# Tuning an antibody Fv against a Bradyrhizobium lysozyme

The target was a lysozyme from an unclassified Bradyrhizobium, possibly a single domain of it: MKTAHKAGAAGAGAIVLACAFIQPWEGLWTTAKVDTIGTGRPVTWCYGETEGPVKVGQKFTPKQCEDMLAAKLPRYNDEISRCIHVPISDKTRAAFISFAYNVGSAGFCRSSSARRLNAGDYRGACDGLMQWTRAQGKVVRGLVNRRTKERQLCLEGLTDVDVNRAAKADRGPVPAAHHYRWTDYVRNWWRIFVSKISL

The starting Fv, numbered sequentially along each chain: VH: QVQLVQSGAEVKKPGASVKVSCKASGYDSDDGAMVWVRQAPGQGLEWMGDLYQLGDYIFYSENFKGRVTMTRDTSTSTVYMELSSLRSEDTAVYYCARDSDSFMMMGHWGQGTLVTVSS VL: DIQMTQSPSSLSASVGDRVTITCQASQDISSFLSWYQQKPGKAPKLLIYYAYRLKDGVPSRFSGSGSGQDYTLTISSLQPEDFATYYCLQESITTMTFGQGTKLEIK

Here is the predicted structure of the unmutated complex.
């Protein structure tokens, strides 16, 4: 079930949308398994969960998995909100949440997308997502596809109505500082993505 | 109103090439992927490859690698698929298809182009 | 490469029947699967994406389920317009693969 906690007034609709948007890319693992392809071979479950005291073979319902994802996304929204200094719509925010879930919030905040966004170049911010299509030094079709759809969602959020809504909603408090290393974000993203797509 | 309009039917001899066009309207032509799929008479659907128009990423099925080339003309919102060294088993209807929004796979399809390869 | 095995290859049924079509992937595809309907002489039409999400405008008698390697399309009460060929499609990190198709015919 959806959670509204930690999202603040700004971005509650973005969390719901991001939850729906992220699910296809992460896939659903109702039984915890070792990701035998990714570096580190983490135990993975639900929609890309890898951190916690979960044992291989432990089972989850689809509802539990959805609730876990919905519970994590406010943290990602809070983290990226610290580096977003202009109003954005729910759709654009959901795209950036999806991106940060994949590459890490620190990755988003250091990206050309974040810089362009804060300079008022909204279309350029969406386009910048296309710079993140590589894994292990190679362009990966699944990343190209995901970035393309994230960019499309980002651009859909640039209508006057969506921007006006975001401006009204984006007056909540600034969230706390980052605690994640960049290398952990990139490594985690690769493991989750590869384990779900490397079929 | 979103549409994909393909070029007309073609008859070719073995060893020739065919170039099928797919013109998009109602889209931003620099967005998303254009996917090519074919269907031989009485048979199922077969993925040929896709072109991601922003960034010019192109991915080909191994079954067609070396014979298929995908290109685009942004000024006319048209994507092209060229299949070379045609064989009789390349007789098929060729479709272009594209995402209809950020959540869907191939939600919009062209009308199909029949290519007949016969001696 | 990922192979998709669709069952049955053909099926005869009557209006009002409950119909089930299955697809099995050669490896886990993490619900990254869609279902298409195709009528003779026409392009395929998307029914369901992400295994269970109904495209807008598709009747609610269509539903999808499954995870991992095994996926199912269900038509709860068959209508005359549902006689067609049905395809599943997987999209992996590297490729797309269609099932062989299931031809649904009127009994």
């Amino acid at each position: 079930m959806k959670t509204a906690h930690k999202a603040g007034a700004a971005g509650a609709g973005a969390i719901v949308l991001a939850c729906a948007f992220i699910q296809p890319w992460e896939g659903l693992w109702t039984t915890a398994k070792v990701d035998t392809i990714g570096t580190g071979r983490p135990v993975t479950w639900c929609y890309g969960e890898t951190e916690g005291p979960v044992k291989v073979g432990q089972k989850f319902t689809p509802k539990q998995c959805e609730d876990m994802l919905a519970a994590k996304l406010p943290r990602y929204n809070d983290e990226i909100s610290r580096c977003i200094h202009v109003p954005i719509s729910d759709k654009t925010r959901a795209a950036f949440i999806s991106f940060a879930y994949n590459v890490g919030s620190a990755g988003f905040c250091r990206s050309s997308s974040a810089r362009r966004l804060n300079a008022g170049d909204y279309r350029g911010a969406c386009d910048g997502l296309m710079q993140w299509t590589r894994a292990q030094g190679k362009v990966v079709r699944g990343l190209v596809n995901r970035r393309t759809k994230e960019r499309q969602l980002c651009l859909e959020g640039l209508t006057d109505v969506d921007v006006n809504r975001a401006a009204k909603a984006d007056r909540g408090p600034v969230p706390a500082a980052h605690h994640y290393r960049w290398t952990d974000y990139v490594r985690n993203w690769w493991r989750i993505f590869v384990s779900k797509i490397s079929l | 109103q979103v549409q994909l309009v393909q070029s007309g039917a073609e008859v070719k001899k073995p060893g020739a090439s065919v170039k099928v066009s797919c013109k998009a309207s109602g889209y931003d032509s620099d967005d998303g992927a254009m996917v090519w799929v074919r269907q031989a008479p009485g048979q199922g659907l077969e993925w040929m490859g896709d072109l991601y128009q922003l960034g010019d990423y192109i991915f080909y099925s191994e079954n067609f690698k070396g014979r298929v080339t995908m290109t685009r003309d942004t000024s006319t919102s048209t994507v092209y698929m060229e299949l070379s060294s045609l064989r009789s088993e390349d007789t098929a209807v060729y479709y272009c298809a594209r995402d209809s929004d950020s959540f869907m796979m191939m939600g919009h399809w062209g009308q199909g182009t029949l290519v007949t390869v016969s001696s | 490469d990922i192979q998709m095995t669709q069952s049955p290859s053909s099926l005869s049924a009557s209006v009002g029947d409950r119909v089930t079509i299955t697809c099995q992937a050669s490896q886990d595809i993490s619900s990254f699967l869609s279902w298409y309907q195709q009528k003779p002489g026409k392009a395929p039409k998307l029914l369901i994406y992400y295994a269970y999400r109904l495209k807008d405008g598709v009747p609610s008698r269509f539903s999808g389920s499954g995870s991992g390697q095994d996926y199912t399309l269900t038509i709860s009460s068959l209508q005359p317009e549902d006689f067609a060929t049905y395809y599943c499609l997987q999209e992996s990190i590297t490729t797309m693969t269609f099932g062989q198709g299931t031809k649904l015919e009127i009994k």

All structures and binding outcomes here were predicted by computer, and none was measured.

## Candidate 1

Light-chain Q27M, Y52S and S92Y ranked far worse than the starting design, which remained the reference. Q27 had rested against target L199, Y52 had hydrogen-bonded to target Q23, and the backbone of S92 had bonded to target R141. The candidate had no reliable pose, so the damage could not be traced to any one substitution.

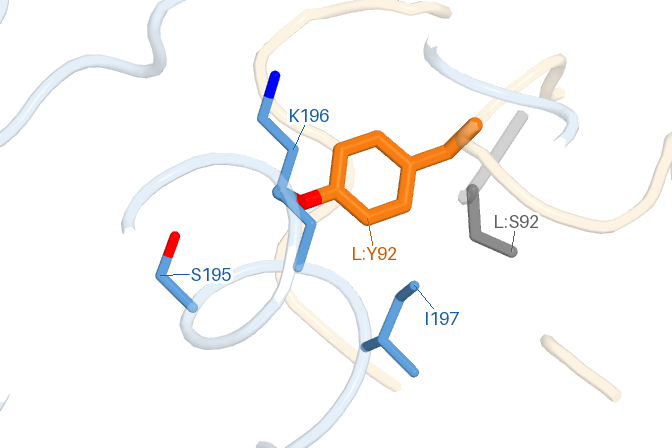
Light-chain S92Y with target S195, K196 and I197, showing the old side chain in gray, the new one in orange and target residues in blue. The close-ups each come from a single predicted structure, whose polar contacts are dashed; only those that persist from model to model count as bonds in the text.

## Candidate 2

Heavy-chain F59Y with light-chain Y50F and Y52R also ranked far worse. In the reference, F59 lay against target R141 and V144, Y50 covered target P24, and Y52 bonded to target Q23. Two substitutions merely added or removed a hydroxyl, while the third introduced a positive charge. Without a dependable placement, their effects could not be separated.

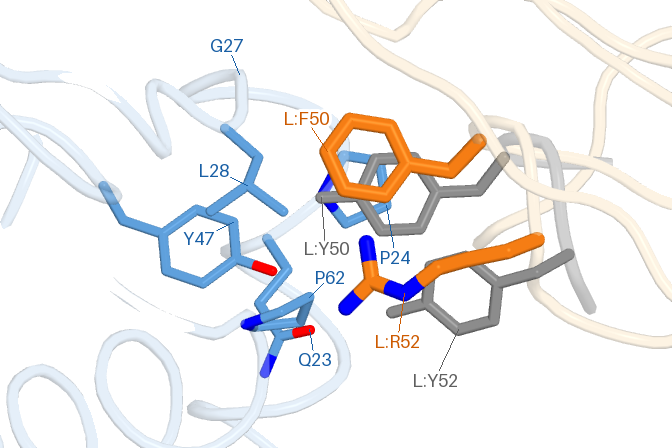
Light-chain Y50F and Y52R, with target Q23, P24, G27, L28 and Y47.

## Candidate 3

Pairing heavy-chain S102P with light-chain I93G gave a far worse ranking. S102 had sat against target Q152 and L153. I93 had made a backbone-to-backbone hydrogen bond with target G142 and packed against target G142 and F193. Proline restricts a loop, whereas glycine loosens it and offers no side chain for packing. Either might have mattered, as no clear binding mode emerged.

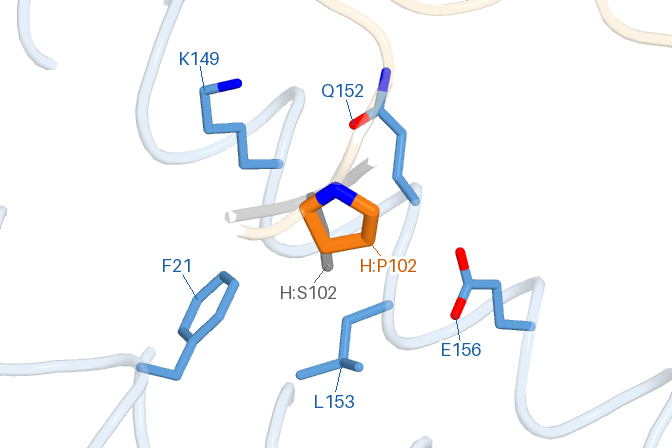
Heavy-chain S102P, with target F21, K149, Q152, L153 and E156.

## Candidate 4

Heavy-chain Y57I with light-chain E91D and I93W ranked far below the reference. Y57 had hydrogen-bonded to target T133 and the M130 backbone, and packed against target T133, V139 and V144. E91 had formed a salt bridge with target R141 and a hydrogen bond with target N145. Isoleucine lacks the hydroxyl, aspartate has a shorter reach, and tryptophan added bulk beside target G142. The pose was too uncertain to show which mattered.

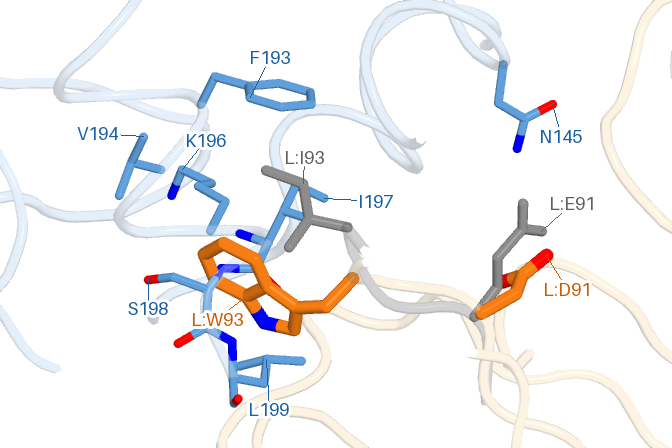
Light-chain I93W and E91D laid onto the reference pose, with target N145, F193, V194 and K196 to L199.

## Candidate 5

With heavy-chain L54N and S102G, the ranking was again far worse. L54 had nestled against target M130 and R151, and S102 against target Q152 and L153. A polar amide may have suited the methionine poorly, and glycine may have made CDR-H3 too flexible, but there was no trustworthy structure to check either idea against.

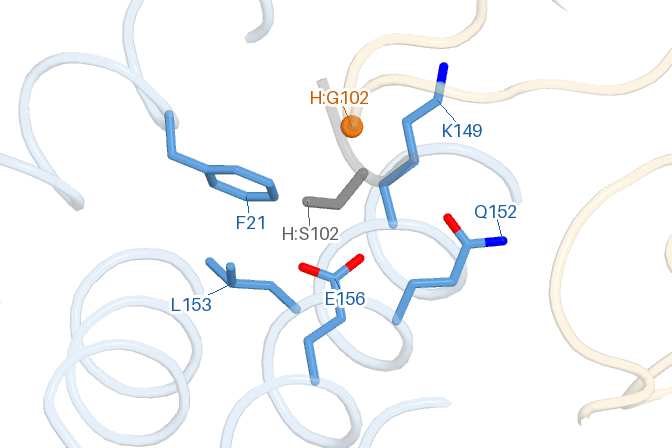
Heavy-chain S102G laid onto the reference pose, with target F21, K149, Q152, L153 and E156.

## Candidate 6

Heavy-chain D31S and Y52S together ranked far worse. D31 had formed a salt bridge with target R151, and Y52 had lain across target V144, N145 and T148. Serine supplies neither the charge nor the broad ring, which plausibly explains why the Fv could no longer be placed with confidence.

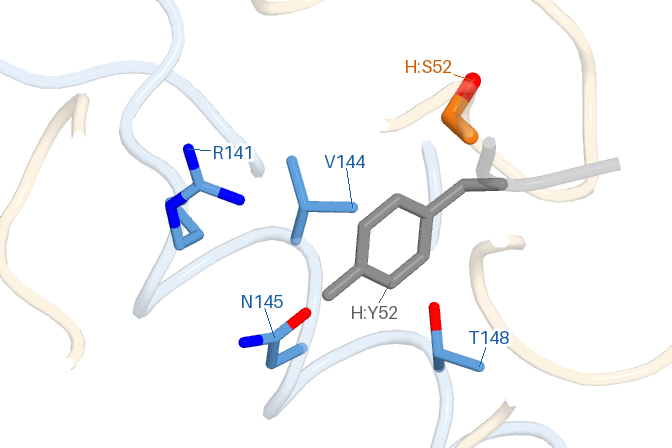
Heavy-chain Y52S, with target R141, V144, N145 and T148.

## Candidate 7

Heavy-chain S102P with light-chain D28S ranked better and became the reference. Proline kept the contacts with target Q152 and L153 and extended them to E156. Neighbouring heavy-chain D101 gained a backbone hydrogen bond to target K149, though its acid sat near the like-charged target E156. Light-chain position 28 left target L199 and only grazed L28, while heavy-chain Y57 lost its bond to the target M130 backbone.

A stiffer CDR-H3 may have helped, but neither substitution was tested alone. The result did suggest that I93G had been the trouble in candidate 3.

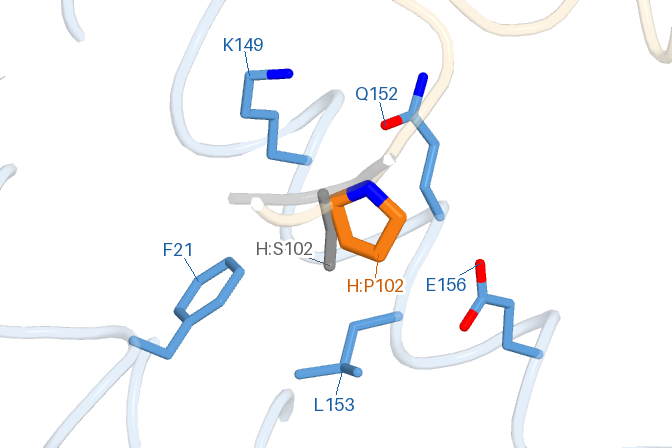
Heavy-chain S102P, with target F21, K149, Q152, L153 and E156.

## Candidate 8

Heavy-chain Y52D and light-chain S92G ranked far worse than the new reference, and the pose became unreliable. Y52 had covered target V144, N145 and T148 and hydrogen-bonded to N145, a mostly uncharged patch that a small acid would probably fill poorly. S92 had bonded to target R141 through its backbone, which glycine retains but may hold less steadily.

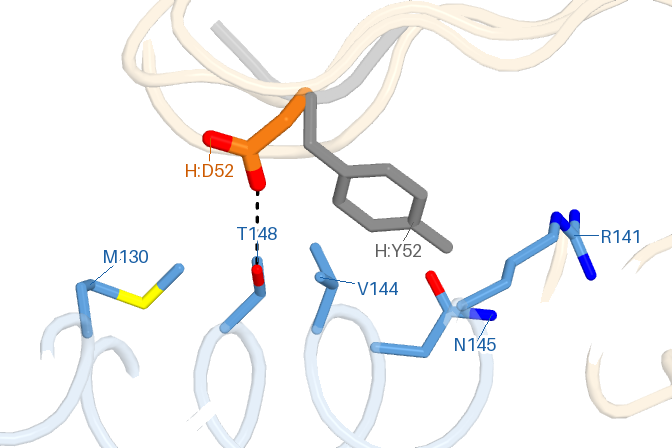
Heavy-chain Y52D, with target M130, R141, V144, N145 and T148.

## Candidate 9

A far worse ranking followed heavy-chain D31G and D50K. D31 had paired with target R151 and touched Q152, while D50 had paired with target R141. The substitutions removed one acid and turned the other into a positive charge facing arginine. Poor charge matching was a likely cause, although no convincing complex was predicted.

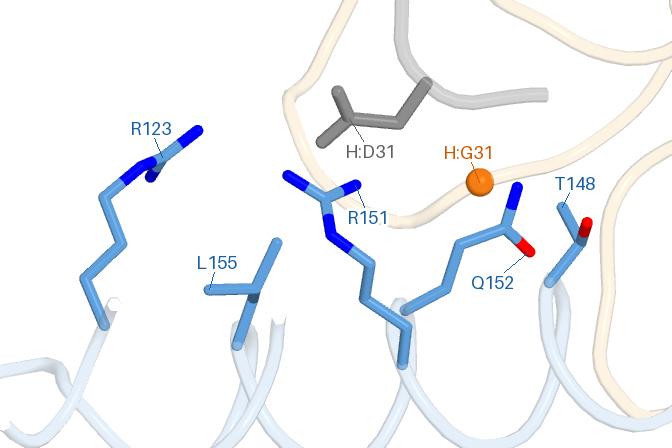
Heavy-chain D31G laid onto the reference pose, with target R123, T148, R151, Q152 and L155.

## Candidate 10

Light-chain S31Y and I93W ranked better, and both were carried forward. S31 had made no consistent contact, whereas tyrosine brushed target P24, G27, L28 and Y47. W93 kept the backbone bond to target G142 and added packing against G142 and L143, and heavy-chain F59 picked up target V139.

A flat ring can lie close to a glycine, so W93 offered a plausible reason for the gain, though Y31 may have shared in it. Tryptophan was evidently acceptable here, shifting suspicion in candidate 4 toward Y57I and E91D.

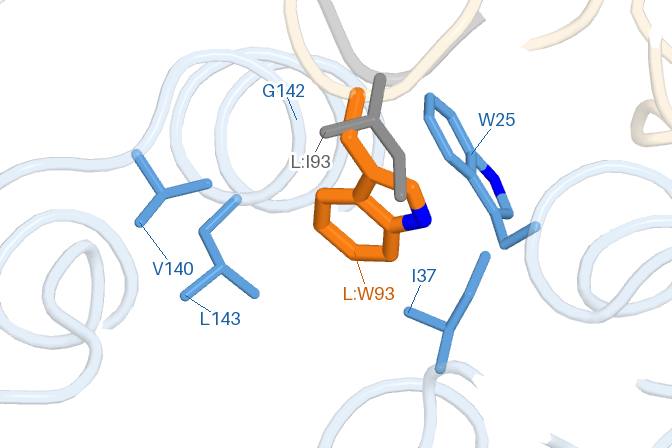
Light-chain I93W, with target W25, I37, V140, G142 and L143.

## Candidate 11

Heavy-chain F103L with light-chain E91Q ranked worse. F103 had packed against target L17 and F21, but leucine contacted target F193 and I197 instead. Q91 still leaned on target R141, without the salt bridge or the hydrogen bond to target N145. Although glutamine is nearly the same shape as glutamate, it could not replace the charge. Either loss could have explained the drop.

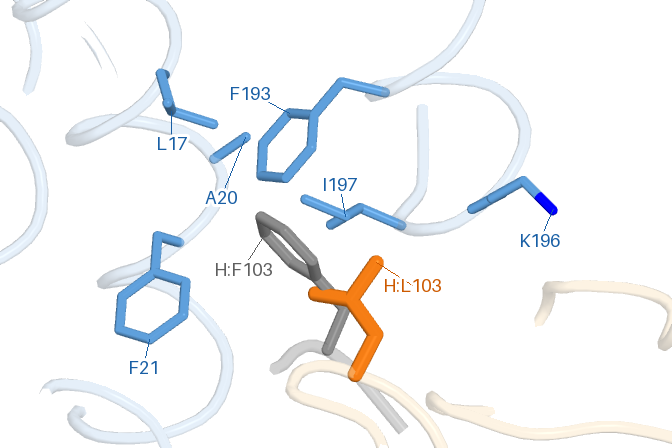
Heavy-chain F103L, with target L17, A20, F21, F193, K196 and I197.

## Candidate 12

Heavy-chain S100K and light-chain Y52Q left the ranking about level, and the reference stood. Position 100 went from skimming target Q152 to bonding with it through the backbone, while Q52 lost the tyrosine's hydrogen bond to target Q23. The effects may have cancelled, or both may have been minor. Light-chain Y52 was at least not indispensable in this setting.

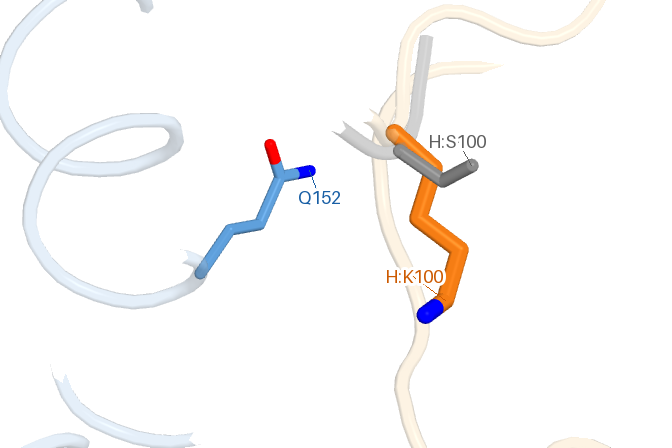
Heavy-chain S100K beside target Q152, with the old binder laid onto the new pose.

## Candidate 13

Light-chain F32Y and W93T ranked far worse. F32 had packed against target P24 and W25, and W93 against target G142 and L143. The added hydroxyl might have crowded the first site, and threonine would have covered much less of the second. Both remained guesses, since the prediction did not settle on a pose.

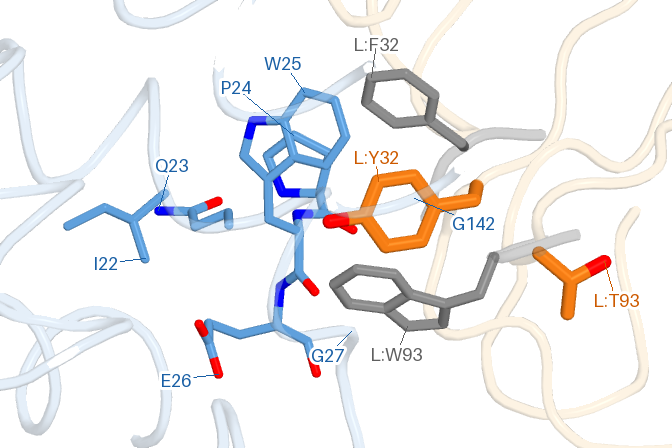
Light-chain W93T and F32Y laid onto the reference pose, with target I22 to G27 and G142.

## Candidate 14

Heavy-chain D31E with light-chain Y52T and R53Y ranked worse. The longer E31 formed salt bridges with both target R123 and R151, and the pose shifted, with heavy-chain L54 now touching target D127. Meanwhile, T52 lost the bond to target Q23 and Y53 lost the arginine's faint contact with target A20. The extra salt bridge apparently did not make up for the shift or the loosened CDR-L2.

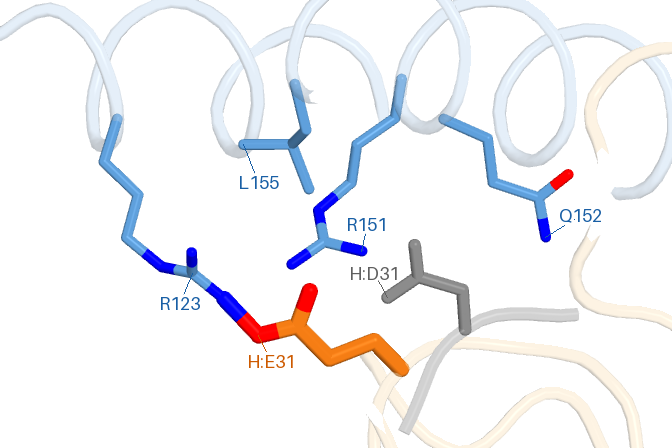
Heavy-chain D31E, with target R123, R151, Q152 and L155.

## Candidate 15

Heavy-chain L54F, M104N and M105R ranked better and formed the next reference. F54 kept target M130 and R151 and also reached D127. N104 preserved the backbone bond to target K149. R105, replacing a methionine with no stable contact, came close to target R141, a pairing that should be repulsive. Elsewhere, heavy-chain Y57 gained packing on target M130, and light-chain R53 bonded to the target A20 backbone.

Fuller aromatic coverage around target M130 was the most plausible benefit, but the three substitutions were only tested together.

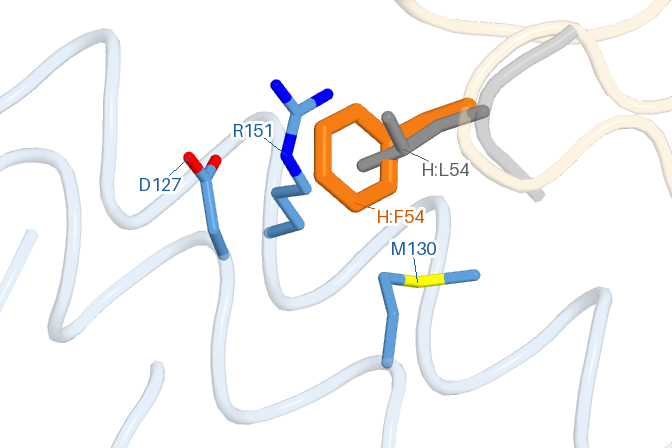
Heavy-chain L54F, with target D127, M130 and R151.

## Candidate 16

Heavy-chain D30T and I58T with light-chain F32K ranked about the same and were not kept. T30 gave up a salt bridge with target R151, perhaps tolerably because heavy-chain D31 was still available. Position 58 had no lasting contact before or after. K32 packed against target P24 and W25 as phenylalanine had, presumably through its long hydrocarbon stem, so a ring was not essential there.

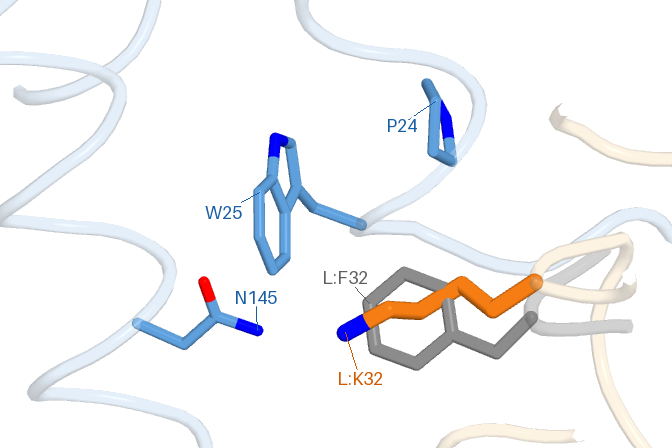
Light-chain F32K, with target P24, W25 and N145.

## The final design

Candidate 15 was the best overall and ranked far better than the start, with a confidently predicted interface. It carried heavy-chain L54F, S102P, M104N and M105R, and light-chain D28S, S31Y and I93W.

Its sequence: VH: QVQLVQSGAEVKKPGASVKVSCKASGYDSDDGAMVWVRQAPGQGLEWMGDLYQFGDYIFYSENFKGRVTMTRDTSTSTVYMELSSLRSEDTAVYYCARDSDPFNRMGHWGQGTLVTVSS VL: DIQMTQSPSSLSASVGDRVTITCQASQSISYFLSWYQQKPGKAPKLLIYYAYRLKDGVPSRFSGSGSGQDYTLTISSLQPEDFATYYCLQESWTTMTFGQGTKLEIK

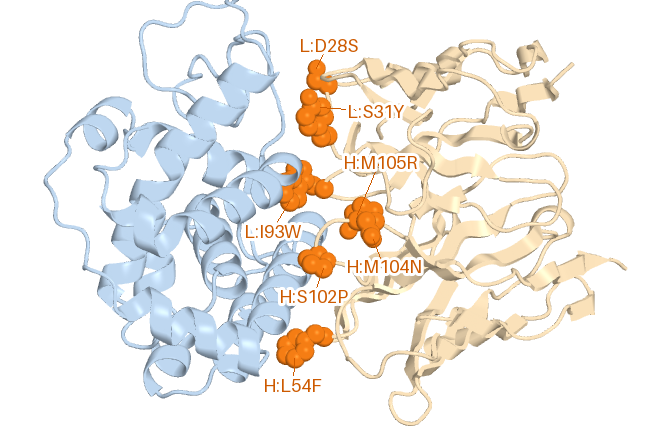
The whole final complex, with the target in pale blue, the binder in pale orange and side chains that differ from the start as orange spheres.

## What this target wants from a binder

The predictions favored acids facing the target's basic residues: heavy-chain D50 and light-chain E91 at R141, heavy-chain D31 at R151, and heavy-chain D99 at K149.

They also favored broad aromatic side chains. Heavy-chain Y52, F54, Y57 and F59 covered the target surface around M130, V139, V144 and T148, heavy-chain F103 met target L17 and F21, and light-chain W93 lay on target G142 and L143. Heavy-chain P102 suited the helix bearing target Q152, L153 and E156, while backbone hydrogen bonds tied CDR-H3 to target K149 and CDR-L3 to target R141 and G142.

Heavy-chain positions 30, 58 and 100 and light-chain positions 32 and 52 tolerated some substitutions, without a net gain. The changes to avoid, judging from combined substitutions, were removing or reversing the acids at heavy-chain 31 and 50, shortening or neutralizing light-chain E91, shrinking heavy-chain Y52, Y57 or F103 or light-chain W93, and placing glycine at contact positions in the loops.